A leucine on one helix of the target, a Rossmann-like domain protein and putative oxidoreductase/dehydrogenase from Corynebacterium, lay within reach of all three helices of a 94-residue minibinder. None of the binders described here was made or assayed, so all structures and binding effects are computed predictions.

Target sequence: MGTSPVQRICLIGRDRHVADALARTHHELVGTPAEASVIVISLRGDELLDVLPSLEPLVRPGQVVVHTDPRMGAQVLDPLEVRGALCVALAALGDMWCVSAVDELGTTVGTLLASEMGGVSIVVDDSDRPLIGHVAESLDGARDSYAEALRVLREVTGDEDVASRVVREHLELVARQLGV

Starting binder: MSDEDDEEDEEEEEMMEEVVEEFAPEARDQVRRRIRRRMEDQDVSEEELEEDVDDFLENLYFFMMGAFEREADRNDPSEEDLEAVVEEFREALQ

Folding the sequences together gives this model.
């Protein structure tokens, strides 16, 4: 097999997890939306919505536009979809990605991109994105709780190996209790 | 690298090109219709439309080639495996 095709990806926003996932791919990051075949918007909420007007005149038919706000569907990209963009919503669930899109073609290309970014955990209907957002928030909350426990254990014990072991053993217990 | 690896790469590229050529004529019509549907309120010349169709297809080909290469990395893809990738894109365009 020769070299895989290299997409040109414009990353908007500075979400580190998204940037790290794109770095796993062999694709090229470019600084200009007009030069890119894929535009990834790693912004959330109002920042995501506020950037869309500046992208509307730049988007061409066939460009793939992705946002990574876990609570919103690809539907929020409708101002770009009417310009011919293929619109995708990704949500990080750990290192893998939940994919939704406004149509089958968006799902197809979004799934392929997500597979390169670490893998696809689930493909959902775009209308289910608020539920996925709730899942992501819950998992982030659990992670934050463990991070706080780890911080306190490090402070109390002065021993990174002990602190890490306590948290790891608790994570393993929780997994058994949940049946995973 | 062995000479056998180079020959397999050339054979896979040739197979992929043949499968893509079966896709292209129907896909062009589907993409054109899709663009017209999305932009029906806009006055787009036939020349602008065909340029947009070309660009759209080029990006789809990049994704489809990526899918082909993922199949090749996992196993020795048959022509049937590659045709399945093409059929997925064809159905998604409908």
């Amino acid at each position: 097999m020769g070299t895989s095709p290299v997409q040109r990806i414009c990353l908007i926003g500075r979400d580190r997890h998204v940037a790290d996932a794109l770095a796993r791919t062999h694709h090229e990051l470019v600084g200009t939306p007009a030069e890119a075949s894929v535009i990834v918007i790693s912004l959330r909420g109002d920042e995501l919505l506020d950037v869309l007007p500046s992208l509307e005149p730049l988007v061409r038919p066939g460009q793939v536009v992705v946002h990574t706000d876990p609570r919103m569907g690809a539907q929020v990209l409708d101002p770009l979809e009417v310009r011919g963009a293929l619109c995708v919503a990704l949500a990080a669930l750990g290192d893998m990605w939940c994919v939704s899109a406004v149509d089958e073609l968006g799902t197809t290309v979004g799934t392929l991109l997500a597979s390169e970014m670490g893998g696809v955990s689930i493909v959902v209907d775009d209308s289910d994105r608020p539920l996925i957002g709730h899942v992501a928030e819950s998992l982030d909350g659990a992670r934050d709780s463990y991070a706080e426990a780890l911080r306190v254990l490090r402070e109390v014990t002065g021993d990174e190996d002990v602190a890490s072991r306590v948290v790891r053993e608790h994570l393993e217990l929780v997994a058994r209790q949940l049946g995973v | 690298m062995s000479d056998e690896d180079d020959e397999e790469d050339e054979e896979e590229e040739e197979m992929m090109e043949e499968v893509v050529e079966e896709f292209a004529p129907e896909a062009r019509d589907q993409v054109r219709r899709r663009i017209r549907r999305r932009m029906e309120d806009q006055d787009v010349s036939e020349e602008e439309l065909e340029e947009d169709v070309d660009d759209f297809l080029e990006n789809l080909y990049f994704f489809m080639m990526g899918a082909f290469e993922r199949e090749a990395d996992r196993n020795d893809p048959s022509e049937e495996d590659l045709e399945a990738v093409v059929e997925e894109f064809r159905e998604a365009l409908q």

That leucine, L105, belonged to a largely nonpolar target surface that included L86, T108, V109 and L112. The binder's second helix ran across this surface to the target's N-terminal loop, flanked by the first and third helices. Each mutant carried two binder mutations and was compared with the running best, initially the starting design.

The first mutant, L60F/E88G, changed a second-helix leucine resting on target L105 and a third-helix glutamate resting on target T108. The pair appeared to impair predicted binding severely. No reliable binding mode emerged; crowding by the phenyl ring or loosening of the helix by glycine could have been responsible.

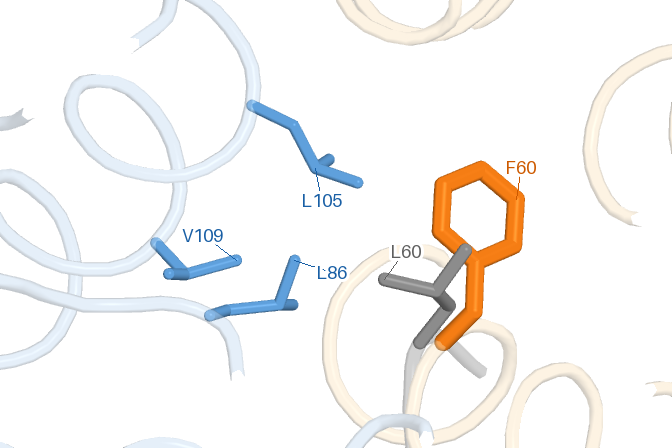
L60F beside target L86, L105 and V109, with the old side chain gray, the new one orange and target residues blue. Only one of the repeated predictions is pictured each time, with dashes for its possible hydrogen bonds; the description keeps to bonds found in a majority of the models.

In D52N/A72N, both on the second helix, the aspartate had formed a salt bridge with target R60 and touched P61, while the alanine had no lasting contact. Relative to the running best, this was predicted to be a far poorer binder. The complex could not be modelled with confidence. Asparagine is a weak helix former, so introducing two may have unsettled the helix.

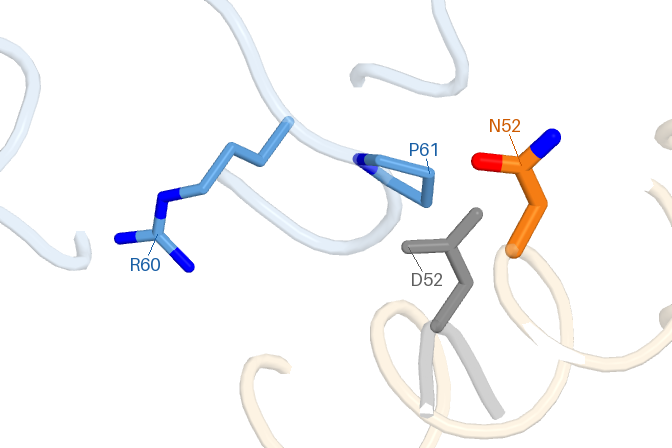
D52N with target R60 and P61.

L60V/A92P replaced the leucine against target L105 and a third-helix alanine against target E104 and L105. In the model, the binder was left much worse at binding, with no dependable placement. Proline lacks the amide hydrogen needed within a helix, and β-branched valine also suits helices poorly, so either might have done the damage.

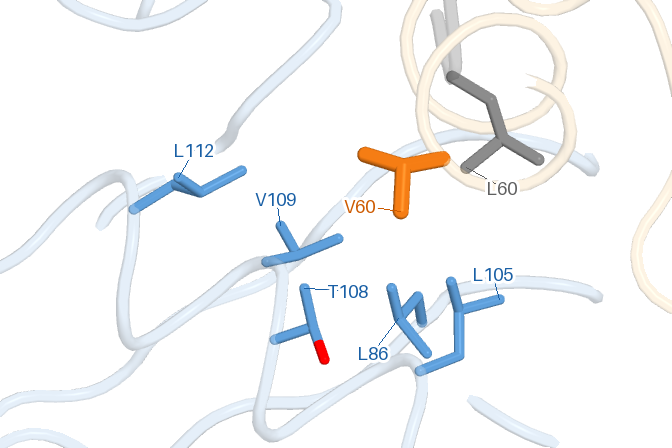
L60V with target L86, L105, T108, V109 and L112.

R38H/F89H altered a first-helix arginine that paired with target E81 and D103, and a third-helix phenylalanine that covered target T108 and L112. Swapping in the histidines was expected to weaken binding greatly. The bound arrangement was uncertain, but a smaller, more polar ring at position 89 plausibly made a poor partner for the target's leucine.

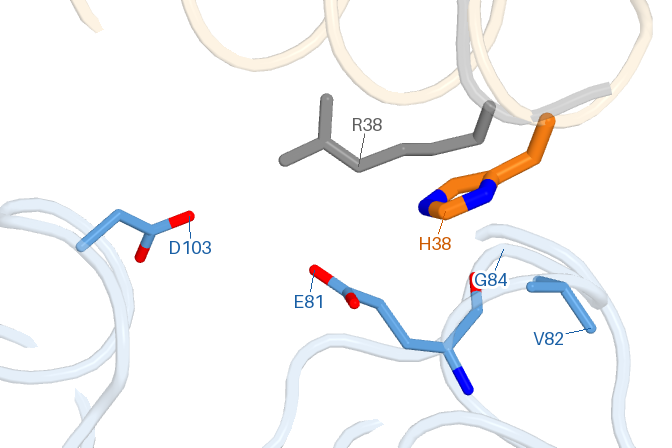
R38H with target E81, V82, G84 and D103.

M39K/L60Q changed a first-helix methionine that grazed target P61, V82 and R83, along with the leucine on target L105. Next to the running best, this variant was predicted to bind far worse. Binder Q60 still met L105 and K39 remained peripheral, while binder N59 lost its hydrogen bond to the target S37 backbone and settled against G62. A polar amide in nonpolar surroundings was a likely cost, although the lysine could not be excluded.

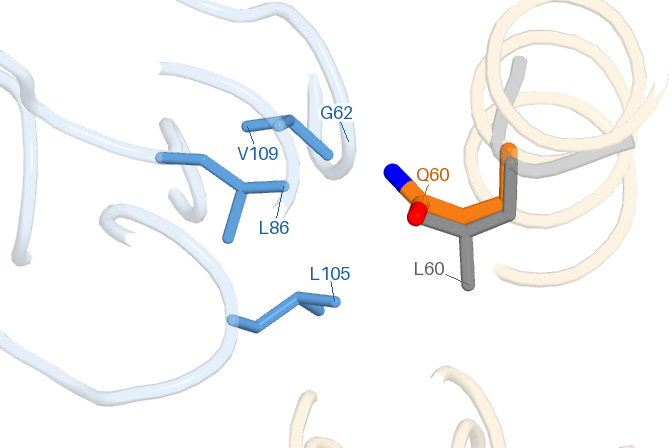
L60Q with target G62, L86, L105 and V109.

R38K/F89Q returned to the arginine bridging target E81 and D103 and the ring over target T108 and L112. These mutations appeared to impair computed binding sharply, and no credible complex resulted. Since lysine preserved the positive charge, suspicion fell more on the loss of the aromatic ring.

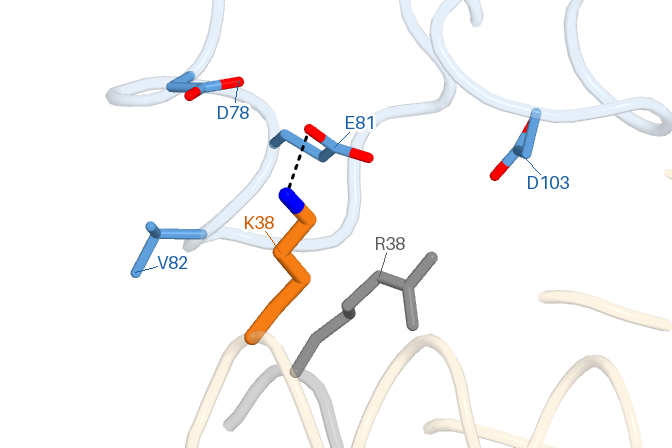
R38K with target D78, E81, V82 and D103.

D55N/F62V lay on the second helix, where the aspartate had no stable partner and the phenylalanine leaned on target P5, V6 and Q7. The pair made a better predicted binder than the running best and was carried forward. Binder V62 retained contact with P5 and Q7, while N55 remained unengaged. The contacts did not explain the gain; a smaller side chain may have fitted the loop more easily, or the very acidic binder may have benefited from shedding a charge.

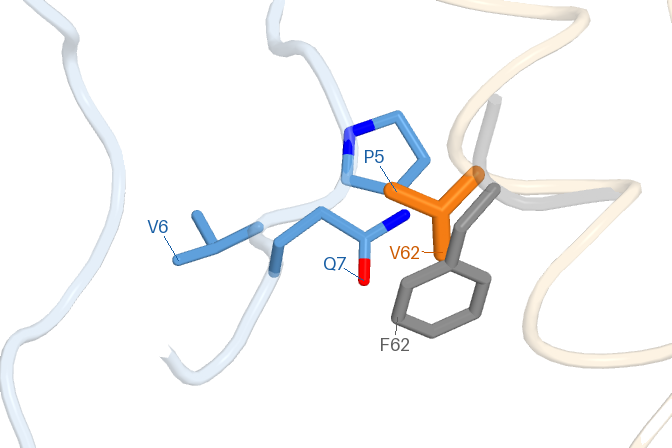
F62V with target P5, V6 and Q7.

P25V/E69H replaced a first-helix proline without steady target contact and a second-helix glutamate hydrogen-bonded to target S4. In the model, the binder became better at binding, and both mutations joined the running best. Binder H69 lay along target G2, T3 and S4 and hydrogen-bonded to the T3 backbone. Broader contact with the loop may have helped, as may removing a proline from a helix.

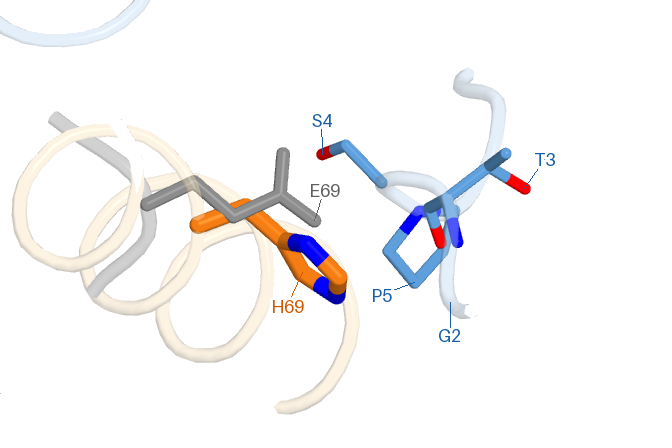
E69H with target G2, T3, S4 and P5.

E22Q/F56L changed an unengaged first-helix glutamate and a second-helix phenylalanine seated against target P61, G62, L86 and L105. The swap was expected to leave a roughly equal binder and was not kept. Binder L56 only brushed P61 and G62. Farther along the helix, F63 traded target V64 for L113, A67 left target L112, V62 reached target V6, and N59 gained a backbone hydrogen bond with target Q7. This resettling perhaps offset the lost packing.

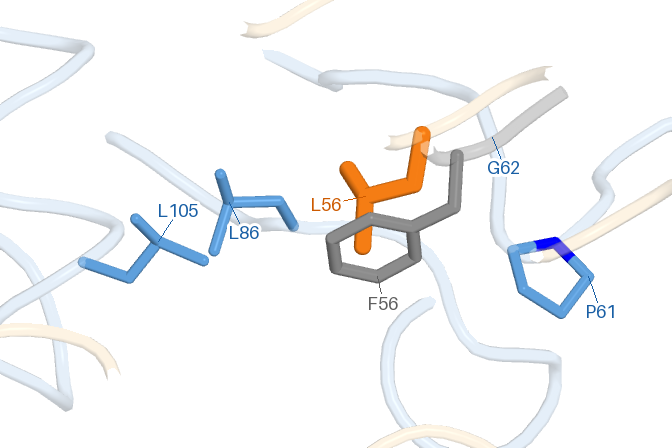
F56L with target P61, G62, L86 and L105.

D41S/E91K involved a loop aspartate with no regular partner and a third-helix glutamate that skimmed target E104. The variant was predicted to bind about as well as the running best, which stood. Binder S41 found no partner and K91 scarcely reached E104, suggesting that the position was too peripheral for charge reversal to matter.

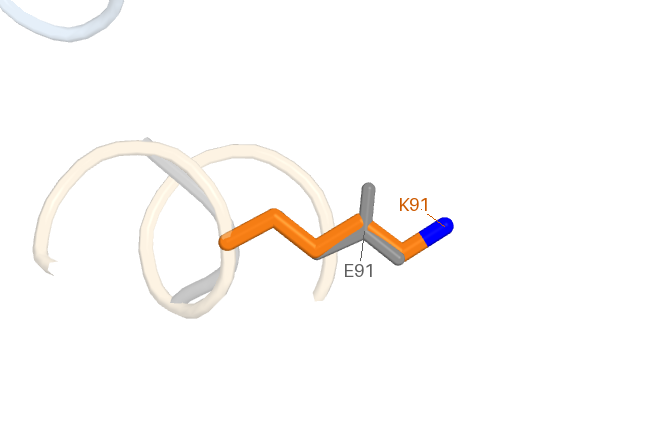
E91K, with no target residue near enough to be drawn.

M1R/F89Y altered the binder's first residue, which had no persistent contact, and the ring on target T108 and L112. It appeared to have little effect on modelled binding and was set aside. Binder Y89 kept T108 but lost L112, R1 stayed free, and binder R70 gained hydrogen bonds to target S115. Unlike histidine or glutamine, tyrosine retained a six-membered aromatic ring, which may explain the tolerance.

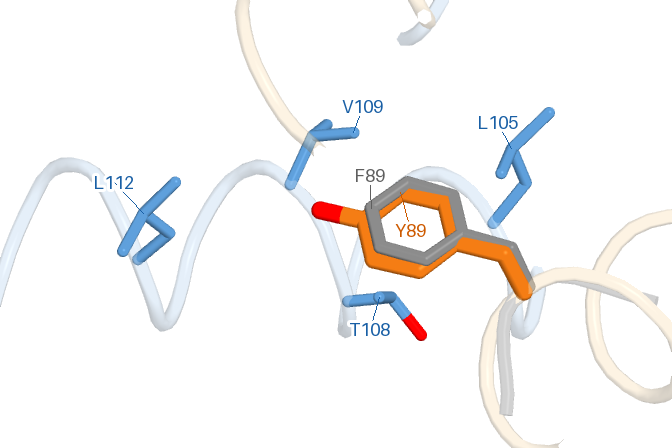
F89Y with target L105, T108, V109 and L112.

R38A/E91D truncated the arginine paired with target E81 and D103 and shortened the glutamate near target E104. The predicted result was a binder about equivalent to the running best, which was retained. Binder A38 made only glancing contacts, as did D91. The salt bridges thus seemed dispensable here, pointing toward position 89 as the cause of the earlier losses with R38H/F89H and R38K/F89Q.

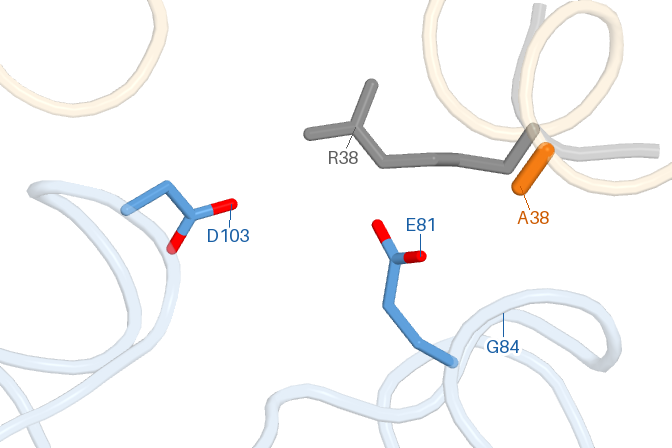
R38A with target E81, G84 and D103.

D52G/E88M replaced the aspartate that engaged target R60 and P61 and the glutamate on target T108. In the model, the binder was left no better or worse, and the mutant was not adopted. The salt bridge vanished, and binder I35 and F56 lost their hold on target P61, but M88 reached target L112 as well as T108. Added nonpolar packing may have compensated. Loss of this bridge alone therefore seemed an incomplete explanation for D52N/A72N.

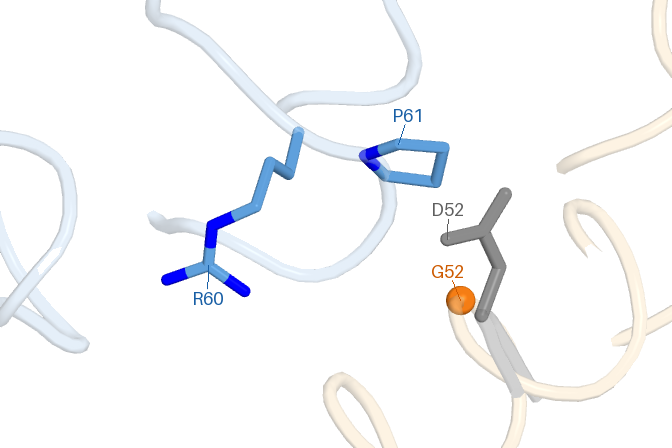
D52G with target R60 and P61.

L60M/E91Q changed the leucine on target L105 and the glutamate at the edge of target E104. The exchange was expected to give a similarly good binder, leaving the running best in place. Binder M60 touched target L86, L105 and V109, binder F89 also gained L105 and V109, and Q91 remained marginal. Flexible, nonpolar methionine probably fitted where a rigid ring, a short branch or an amide might not, although its extra contacts brought no evident advantage.

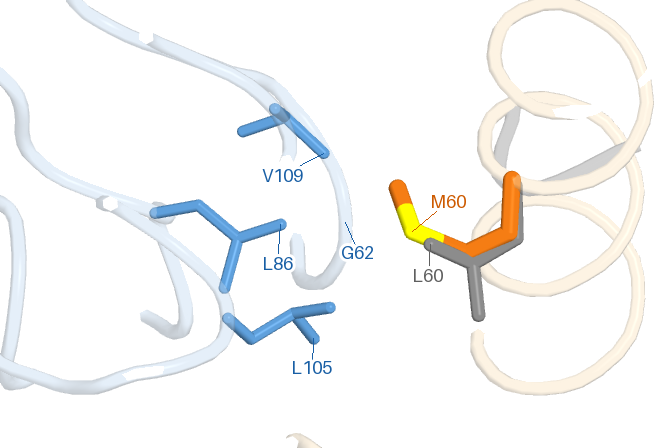
L60M with target G62, L86, L105 and V109.

F56R/R70F exchanged the phenylalanine among target P61, G62, L86 and L105 with a second-helix arginine resting on target S115. Next to the running best, the variant was computed to bind far worse. No trustworthy complex was obtained. Because leucine had been tolerated at position 56, burying a charge there was a likelier cause than losing the ring, though R70F may have contributed.

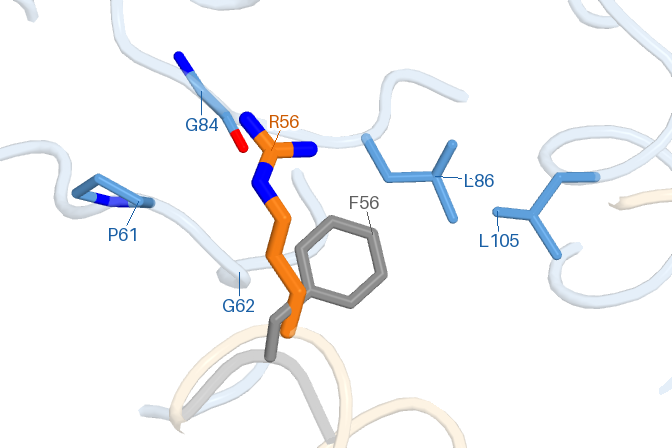
F56R with target P61, G62, G84, L86 and L105.

The best design overall carried P25V/D55N/F62V/E69H. It had a confidently modelled interface and was predicted to bind better than the starting design.

Final binder: MSDEDDEEDEEEEEMMEEVVEEFAVEARDQVRRRIRRRMEDQDVSEEELEEDVDNFLENLYVFMMGAFHREADRNDPSEEDLEAVVEEFREALQ

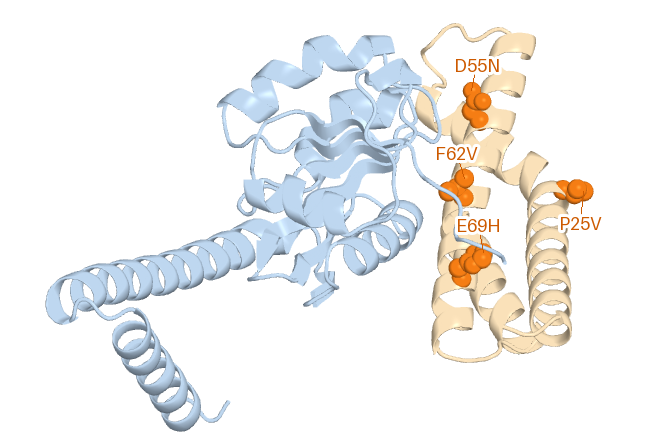
The final complex, with the target pale blue, the binder pale orange and side chains that differ from the start shown as orange spheres.

The predictions favored a nonpolar binder face over target L86, L105, V109 and L112, with phenylalanine or leucine at binder position 56, leucine or methionine at 60, and phenylalanine or tyrosine at 89. Binder F63 packed broadly and N59 hydrogen-bonded to the target, though neither was varied. Along the target's N-terminal loop, the favored design placed valine at 62 and histidine at 69, whose effects were never separated from those of D55N and P25V. The salt bridges from binder positions 38 and 52 seemed replaceable, and position 91 accepted varied polar side chains. As far as paired mutations could show, the predictions disfavored strongly polar or charged residues at 56, 60 and 89, a ring or β-branch at 60, and proline at 92.